Designing a nanobody against a plasmid maintenance system killer protein

A surface that mixes charged, polar and oily side chains poses a chemical problem: a binder must cover the nonpolar parts while repaying the polar groups for the water they lose. The site studied here, on the plasmid maintenance system killer protein from Bacteroidaceae, presented such a mixture across helices, a strand and loops. All structures and shifts in binding described below came from computation, not experiment.

Target sequence, possibly one domain of the protein: MEVVFEKEYLRAMYETGQCADKKHRYQPAIIRKYIQTINLMRKLHNVMGLCQYNSLRYEKLKGDKAGLSSVRVNDQYRIEFKEYTEDGETIATICNIVDLSNHYK

Starting nanobody: QVQLVESGGGLVQPGGRLRLSCAASGFTYPIDETQWYRQSPGTERELVAAIDIEDGATDYGDSVKGRFTISRDNAKTTVYLEMNSLKPEDTATYYCSADANFFRYWGRGTQVTVSS

Predicted starting complex, target first:
Amino acid sequence: MEVVFEKEYLRAMYETGQCADKKHRYQPAIIRKYIQTINLMRKLHNVMGLCQYNSLRYEKLKGDKAGLSSVRVNDQYRIEFKEYTEDGETIATICNIVDLSNHYK
Amino acid sequence: QVQLVESGGGLVQPGGRLRLSCAASGFTYPIDETQWYRQSPGTERELVAAIDIEDGATDYGDSVKGRFTISRDNAKTTVYLEMNSLKPEDTATYYCSADANFFRYWGRGTQVTVSS
Repeated sequence: MEVVFEKEYLRAMYETGQCADKKHRYQPAIIRKYIQTINLMRKLHNVMGLCQYNSLRYEKLKGDKAGLSSVRVNDQYRIEFKEYTEDGETIATICNIVDLSNHYK
Repeated sequence: QVQLVESGGGLVQPGGRLRLSCAASGFTYPIDETQWYRQSPGTERELVAAIDIEDGATDYGDSVKGRFTISRDNAKTTVYLEMNSLKPEDTATYYCSADANFFRYWGRGTQVTVSS
């Protein structure tokens, strides 16, 4: 799949392994798992491929976060993203990363 | 075959201590993270503790923070849960789980009972 980033700190974290944004401080293990998860997402053909990996717990969010989807990085953090379907496709093939969030909040 | 085997459960008095062990074998991919969960009858399974196998980073459920400690051995094949200041509310089946190659594997569980 194509993966794009809504915010620069999310792109930089994927590309460099560092988060320079003072408002978003992540432990190194979380950054490593974020990168590994995005690398997996990029290898898959579409979002249905996420269902093959049970630890990702791929789901569409509800309520205040309706319109977002998520996959888990661990039991505490998840990647939240928007899905887009390319012309002529029926299943989303583009993920726009919106946040790396602590889903206990 | 992939196996996770818990041990160290039992009956203990309130205020007591137990040490649980989780031994992993048969994995063909590196284990990324190991967790302890617990479940009482009529409740959902809840996260107790987690440890990243590579760098040792830990996380704890709010109800056990400060009382329980997760750790791993240097061979990274056994994970421990040290349980101190045990309460009747800690009575549950405790399950070991591990993530490898984006799959989560589960042990059979071990019973911990905290009672007078």

Numbering runs sequentially along each chain, not by an antibody scheme. In the starting model, the binder's E33 in the CDR1 loop and D52 and D55 in CDR2 formed salt bridges to a target helix bearing R32 and K33. In CDR3, F102 lay against target Q36, T37, L40, Y53 and L56, its backbone hydrogen-bonded to S55. Binder R104 and framework Y37 engaged target D75. Each design was built on the baseline, meaning the best design up to that point.

The first design, F103L in CDR3, came out ahead in the prediction. Phenylalanine had touched target Q52 and Y53, whereas leucine kept only Y53. These contacts did not explain the gain, though they suggested that a ring was unnecessary here. L103 joined the baseline.

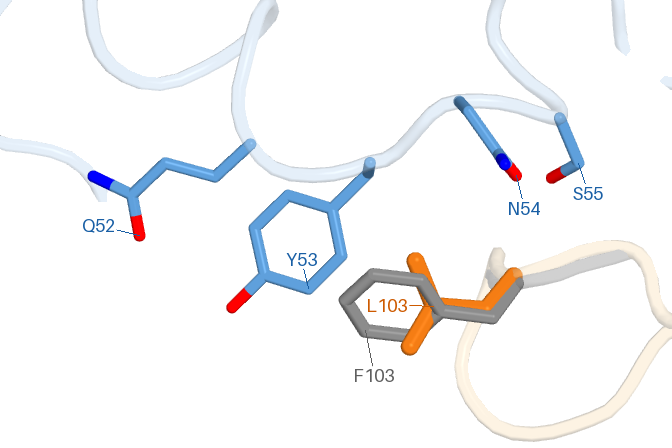
F103L beside target Q52 and Y53, with the old side chain in gray, the new one in orange and target residues in blue. These views use one predicted model apiece and draw its polar contacts as dashes; the text counts only contacts that most of the models share.

With D52Y/A57E/D99E/R104K, predicted affinity was higher. In CDR2, Y52 gave up a salt bridge to target R32, kept A29, and added packing against K33 and a hydrogen bond to N74. Binder E57 reached target P28 and hydrogen-bonded to the backbone of A29, which alanine had only grazed. In CDR3, the longer E99 formed salt bridges with target K33 and R72, while binder K104 lost arginine's bridge to target D75 and sat near the positive R72. All four changes were carried forward, and none could be credited alone.

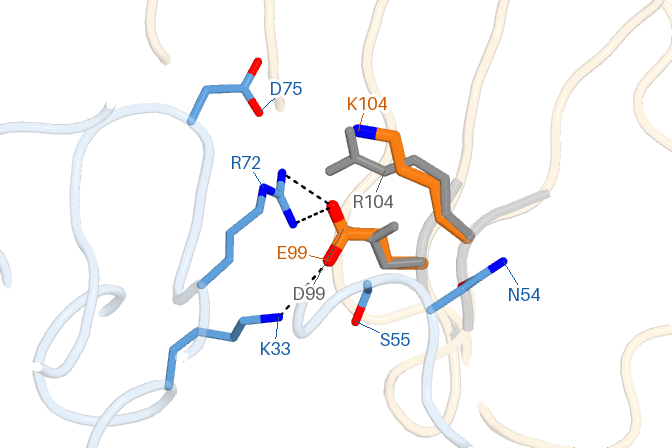
R104K and D99E with target K33, N54, R72 and D75.

E33A in CDR1 came out far behind in the prediction, and the complex could not be modelled reliably. The baseline glutamate had only brushed target N74, so its contacts offered no explanation for so large a loss.

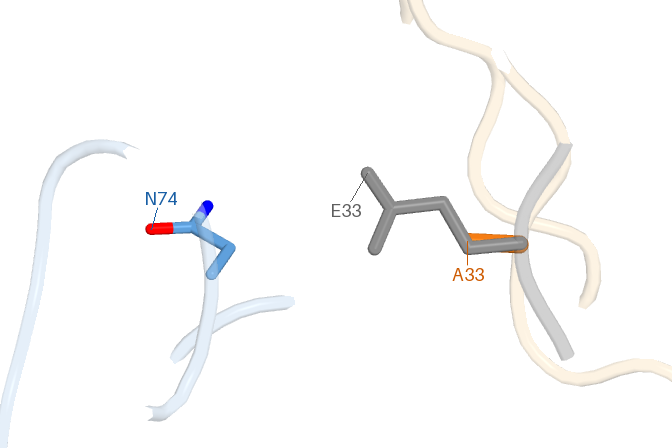
E33A laid onto the earlier design's pose, near target N74.

Predicted affinity was much lower for Y52Q. Glutamine still touched target A29 but lost tyrosine's packing against K33 and hydrogen bond to N74. Binder D32 also lost its salt bridges to target R32 and K33. The ring may have both covered the helix and steadied neighbouring charge pairs.

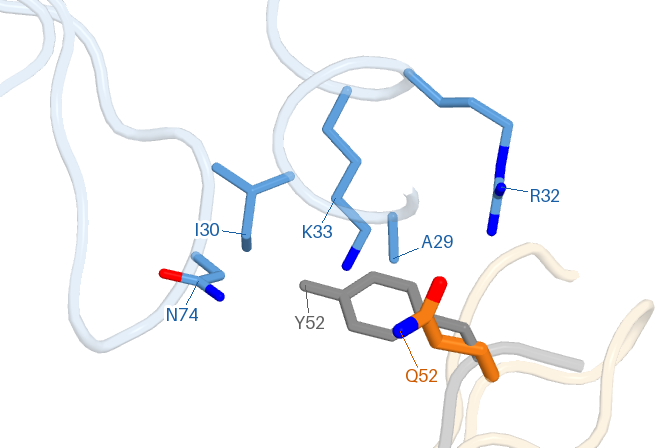
Y52Q with target A29, R32, K33 and N74.

F102V fell far behind the baseline in the prediction. Phenylalanine had nestled among target T37, L40, Y53 and L56, and with valine no dependable binding arrangement emerged. A short, branched side chain probably could not fill that largely nonpolar space.

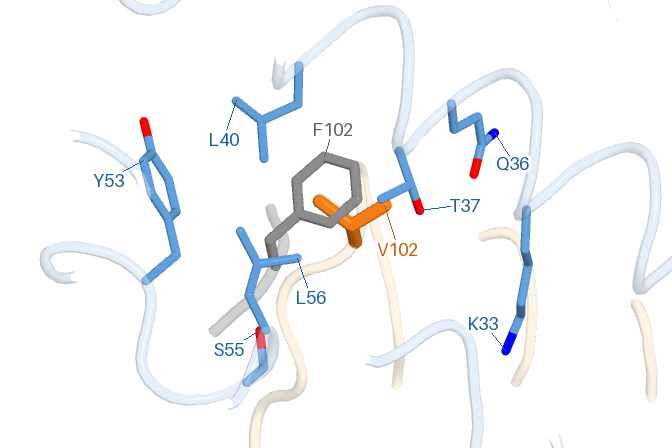
F102V with target Q36, T37, L40, Y53 and L56.

Y52F/K104D came out ahead in the prediction. Without the hydroxyl, binder F52 lost the hydrogen bond to target N74 but packed against A29, I30, K33 and N74. Binder D104 kept the backbone hydrogen bond to target N54, touched S55 and removed a positive charge beside R72. Target R72 switched partners from binder E99 to E33, and framework L47 met target D75. Closer packing, reduced repulsion or both could have helped. Both changes entered the baseline.

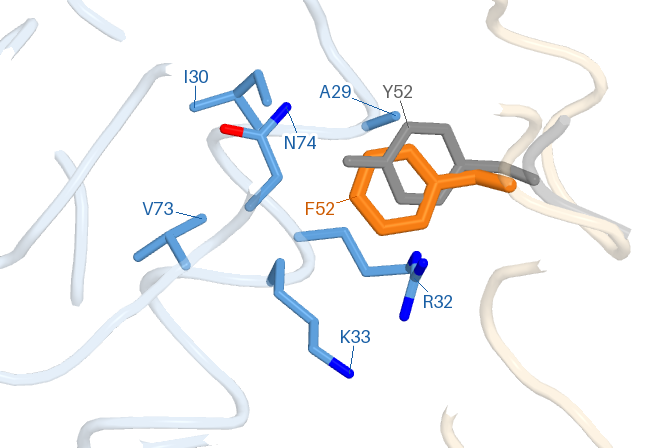
Y52F with target A29, I30, K33 and N74.

Shortening a CDR1 acid with E33D gave much lower predicted affinity. Aspartate still paired with target R72, but binder D32 and D55 lost contacts with target R32, and binder F52 came away from target K33, although binder E99 gained contacts. The shorter reach may have shifted the binder off the helix, a reminder that keeping a charge need not preserve geometry.

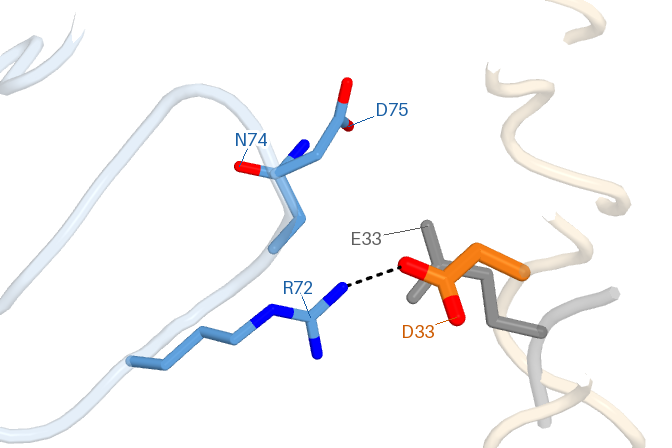
E33D with target R72, N74 and D75.

The prediction put I53N/D104K far behind. Neither residue at binder position 53 held a steady target contact. Lysine at 104 returned a positive charge to the vicinity of target R72, which again paired with binder E99 instead of E33. Repulsion was a plausible cause, though I53N might also have altered the shape of CDR2.

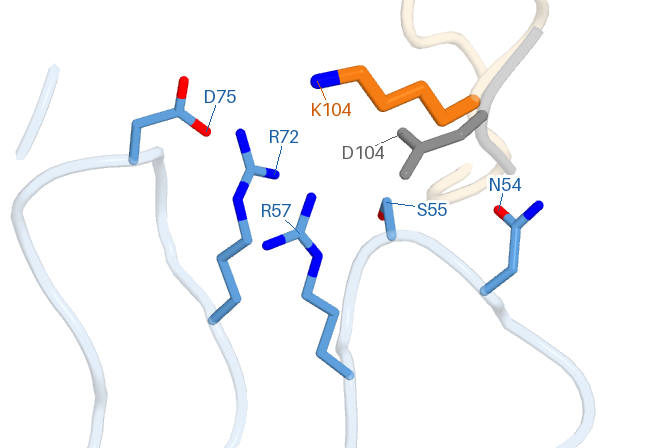
D104K with target N54, S55, R57 and R72.

For F52Y/E57S/L103F/D104R, predicted affinity was much lower. Binder Y52 regained the hydrogen bond to target N74 but lost packing against I30 and K33, and binder S57 scarcely reached target A29. Binder F103 recovered target Q52, while binder R104 bridged to target D75 but lay close to R72. The loss could not be pinned on any one change.

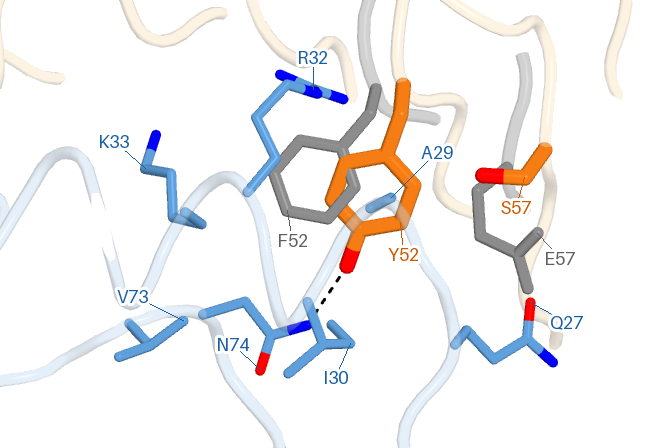
F52Y and E57S with target Q27, A29, I30, K33 and N74.

F52Y/D104R, a subset of those changes, came out behind in the prediction. Tyrosine hydrogen-bonded to target N74 but lost I30, and arginine's bridge to target D75 placed it near both R57 and R72. The added polar bonds apparently did not repay those costs. The milder loss suggested that E57S, L103F or both had added to the previous design's deficit.

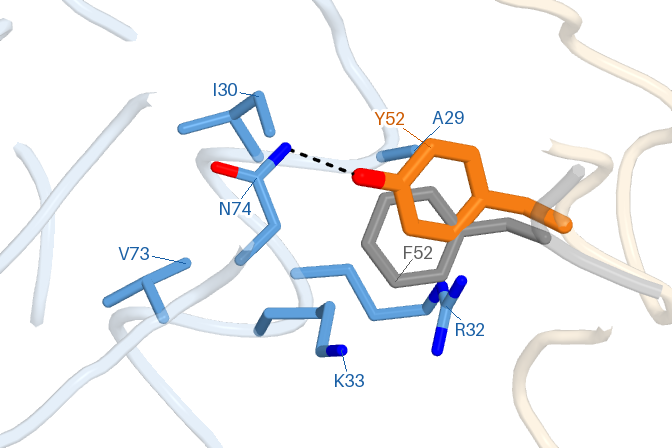
F52Y with target A29, I30, K33 and N74.

N101K/L103F in CDR3 had lower predicted affinity. Binder position 101 only skimmed target Y53 with either side chain. Binder F103 added contact with target Q52, while binder F52 lost target K33. The result agreed with the earlier preference for leucine at 103, although the added lysine may have contributed.

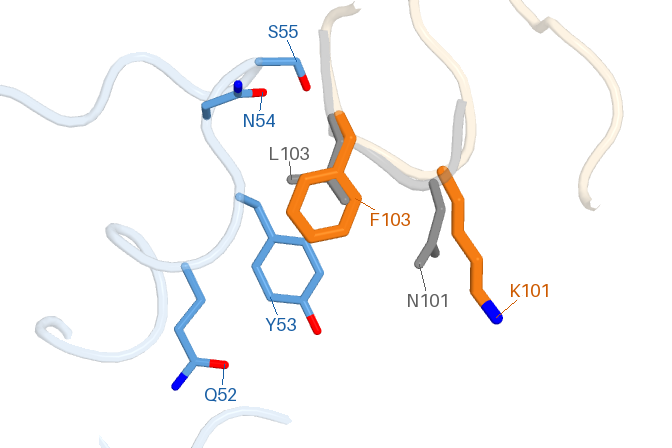
L103F and N101K with target Q52, Y53, N54 and S55.

F102L/D104S came out far behind in the prediction, with no reliable placement on the target. The design removed both the ring lying against target L40 and Y53 and the aspartate beside target S55. Given F102V, loss of the ring was the likelier cause, but it was not isolated here.

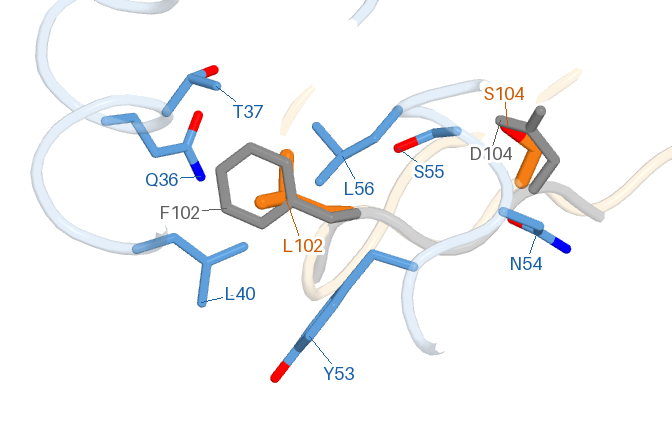
F102L and D104S with target L40, Y53, N54, S55 and L56.

Predicted affinity was much lower with Q35E/D55W. Binder E35 turned a marginal contact with target R72 into a salt bridge, but sat near the negative D75, and binder E33 lost its own bridge. Tryptophan at binder position 55 lay against target R32 without aspartate's charge pairing or its contact with A29. Target R32 also exchanged binder D32 for E57. The new contacts seemed to displace better ones.

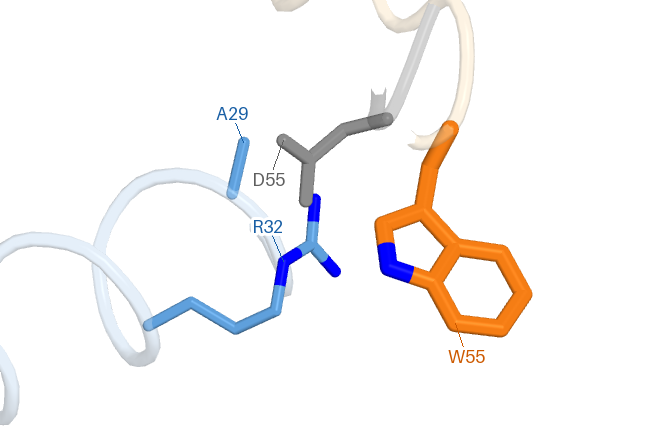
D55W with target A29 and R32.

F52L/L103V landed far behind in the prediction. Binder L52 retained target A29 and N74 but not I30 or K33, and binder V103 no longer packed against target Y53. Framework Y37 also lost its hydrogen bond to target D75. Both replacements were hydrophobic, so size and shape probably mattered at one or both positions.

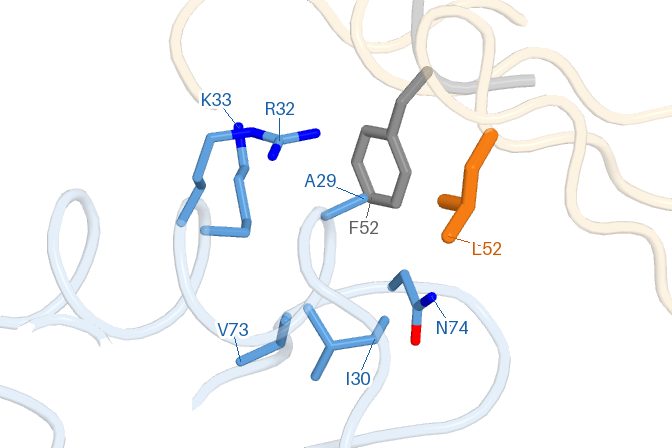
F52L with target A29, I30, K33 and N74.

D55Y/F102M gave much lower predicted affinity and no trustworthy model of the complex. It removed an acid that had paired with target R32 and replaced the binder's F102 ring with a flexible chain. Either loss could have been responsible.

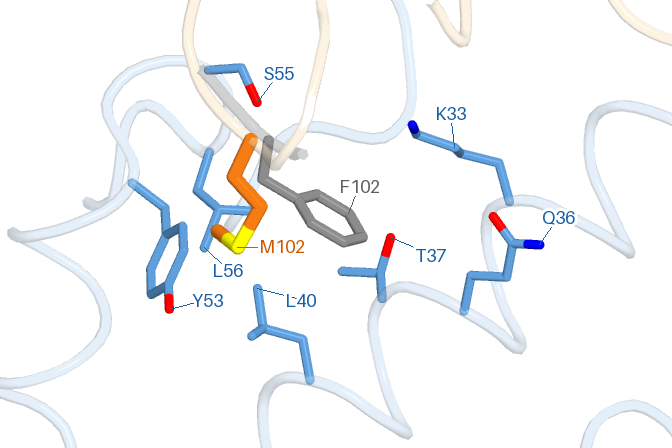
F102M laid onto the earlier design's pose, with target Q36, T37, L40, Y53 and L56.

In the prediction, E57S/D104R came out far behind. Serine gave up most of glutamate's contact with target Q27 and A29. Arginine again bridged to target D75 while crowding R72, and binder D32 and E33 lost their bridges to target R32 and R72, respectively. Retaining the binder's F52 was not enough to offset this pair.

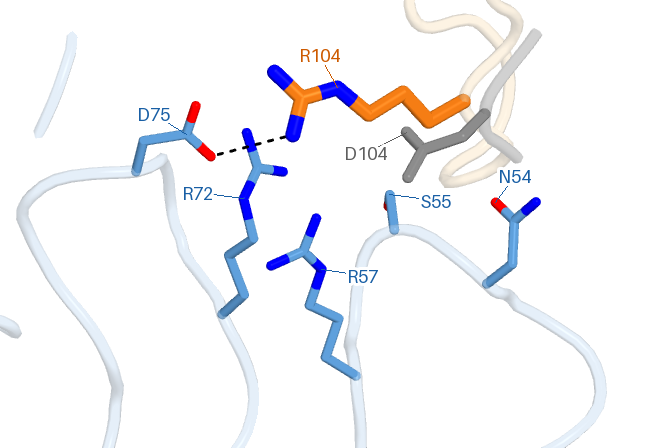
D104R with target N54, S55, R72 and D75.

F52Q on its own had much lower predicted affinity. Glutamine made only glancing contacts where the ring had covered target A29, I30, K33 and N74. Binder D32 lost its bridge to target R32, and binder Y37 its hydrogen bond to target D75. Like Y52Q, this pointed to a need for a broad, rigid side chain against the helix.

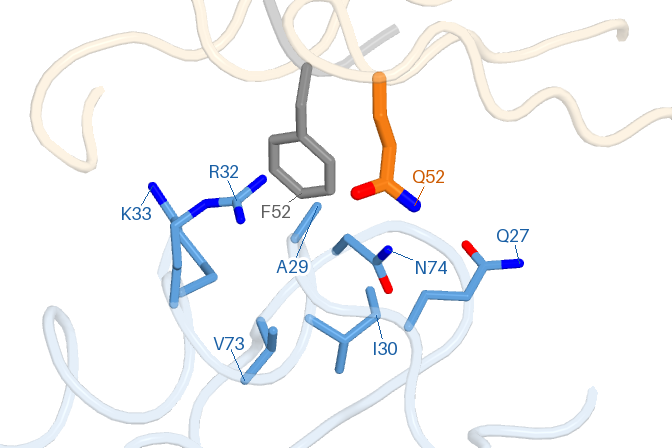
F52Q with target Q27, A29, I30, K33 and N74.

The best design overall was the baseline established by Y52F/K104D. It differed from the start by D52F/A57E/D99E/F103L/R104D, and its predicted affinity was much higher, with a confidently modelled interface.

Final sequence: QVQLVESGGGLVQPGGRLRLSCAASGFTYPIDETQWYRQSPGTERELVAAIFIEDGETDYGDSVKGRFTISRDNAKTTVYLEMNSLKPEDTATYYCSAEANFLDYWGRGTQVTVSS

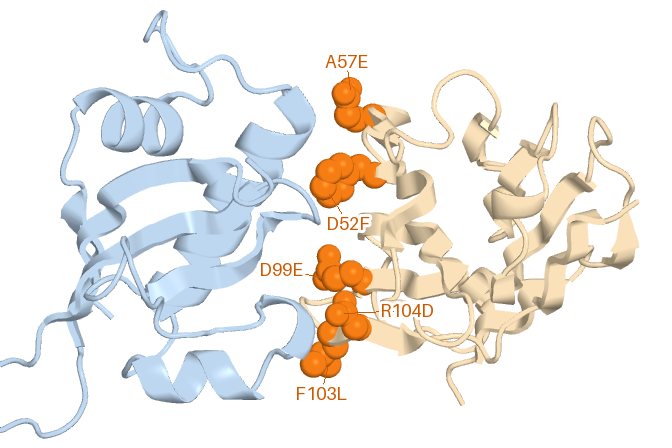
The whole final complex, with the target in pale blue, the binder in pale orange and side chains that differ from the start as orange spheres.

The predictions favored two aromatic anchors on the binder: F52 against target A29, I30, K33 and N74, and F102 against the patch around target T37, L40, Y53 and L56. Leucine was preferred at binder position 103, beside target Y53. Around these anchors they favored acids, with binder D32, D55 and E99 pairing with target R32 or K33, and glutamate rather than aspartate at binder position 33 facing target R72. The best design also placed binder E57 against target Q27 and A29, binder D104 beside target N54 and S55, and framework Y37 and L47 against target D75. Support for the acids at binder positions 55, 57, 99 and 104 came only from combined changes, and binder D32, Y37 and L47 were never varied. On the binder, the predictions argued against giving up either ring, shortening E33 or putting a positive charge at 104, even when that offered a new salt bridge.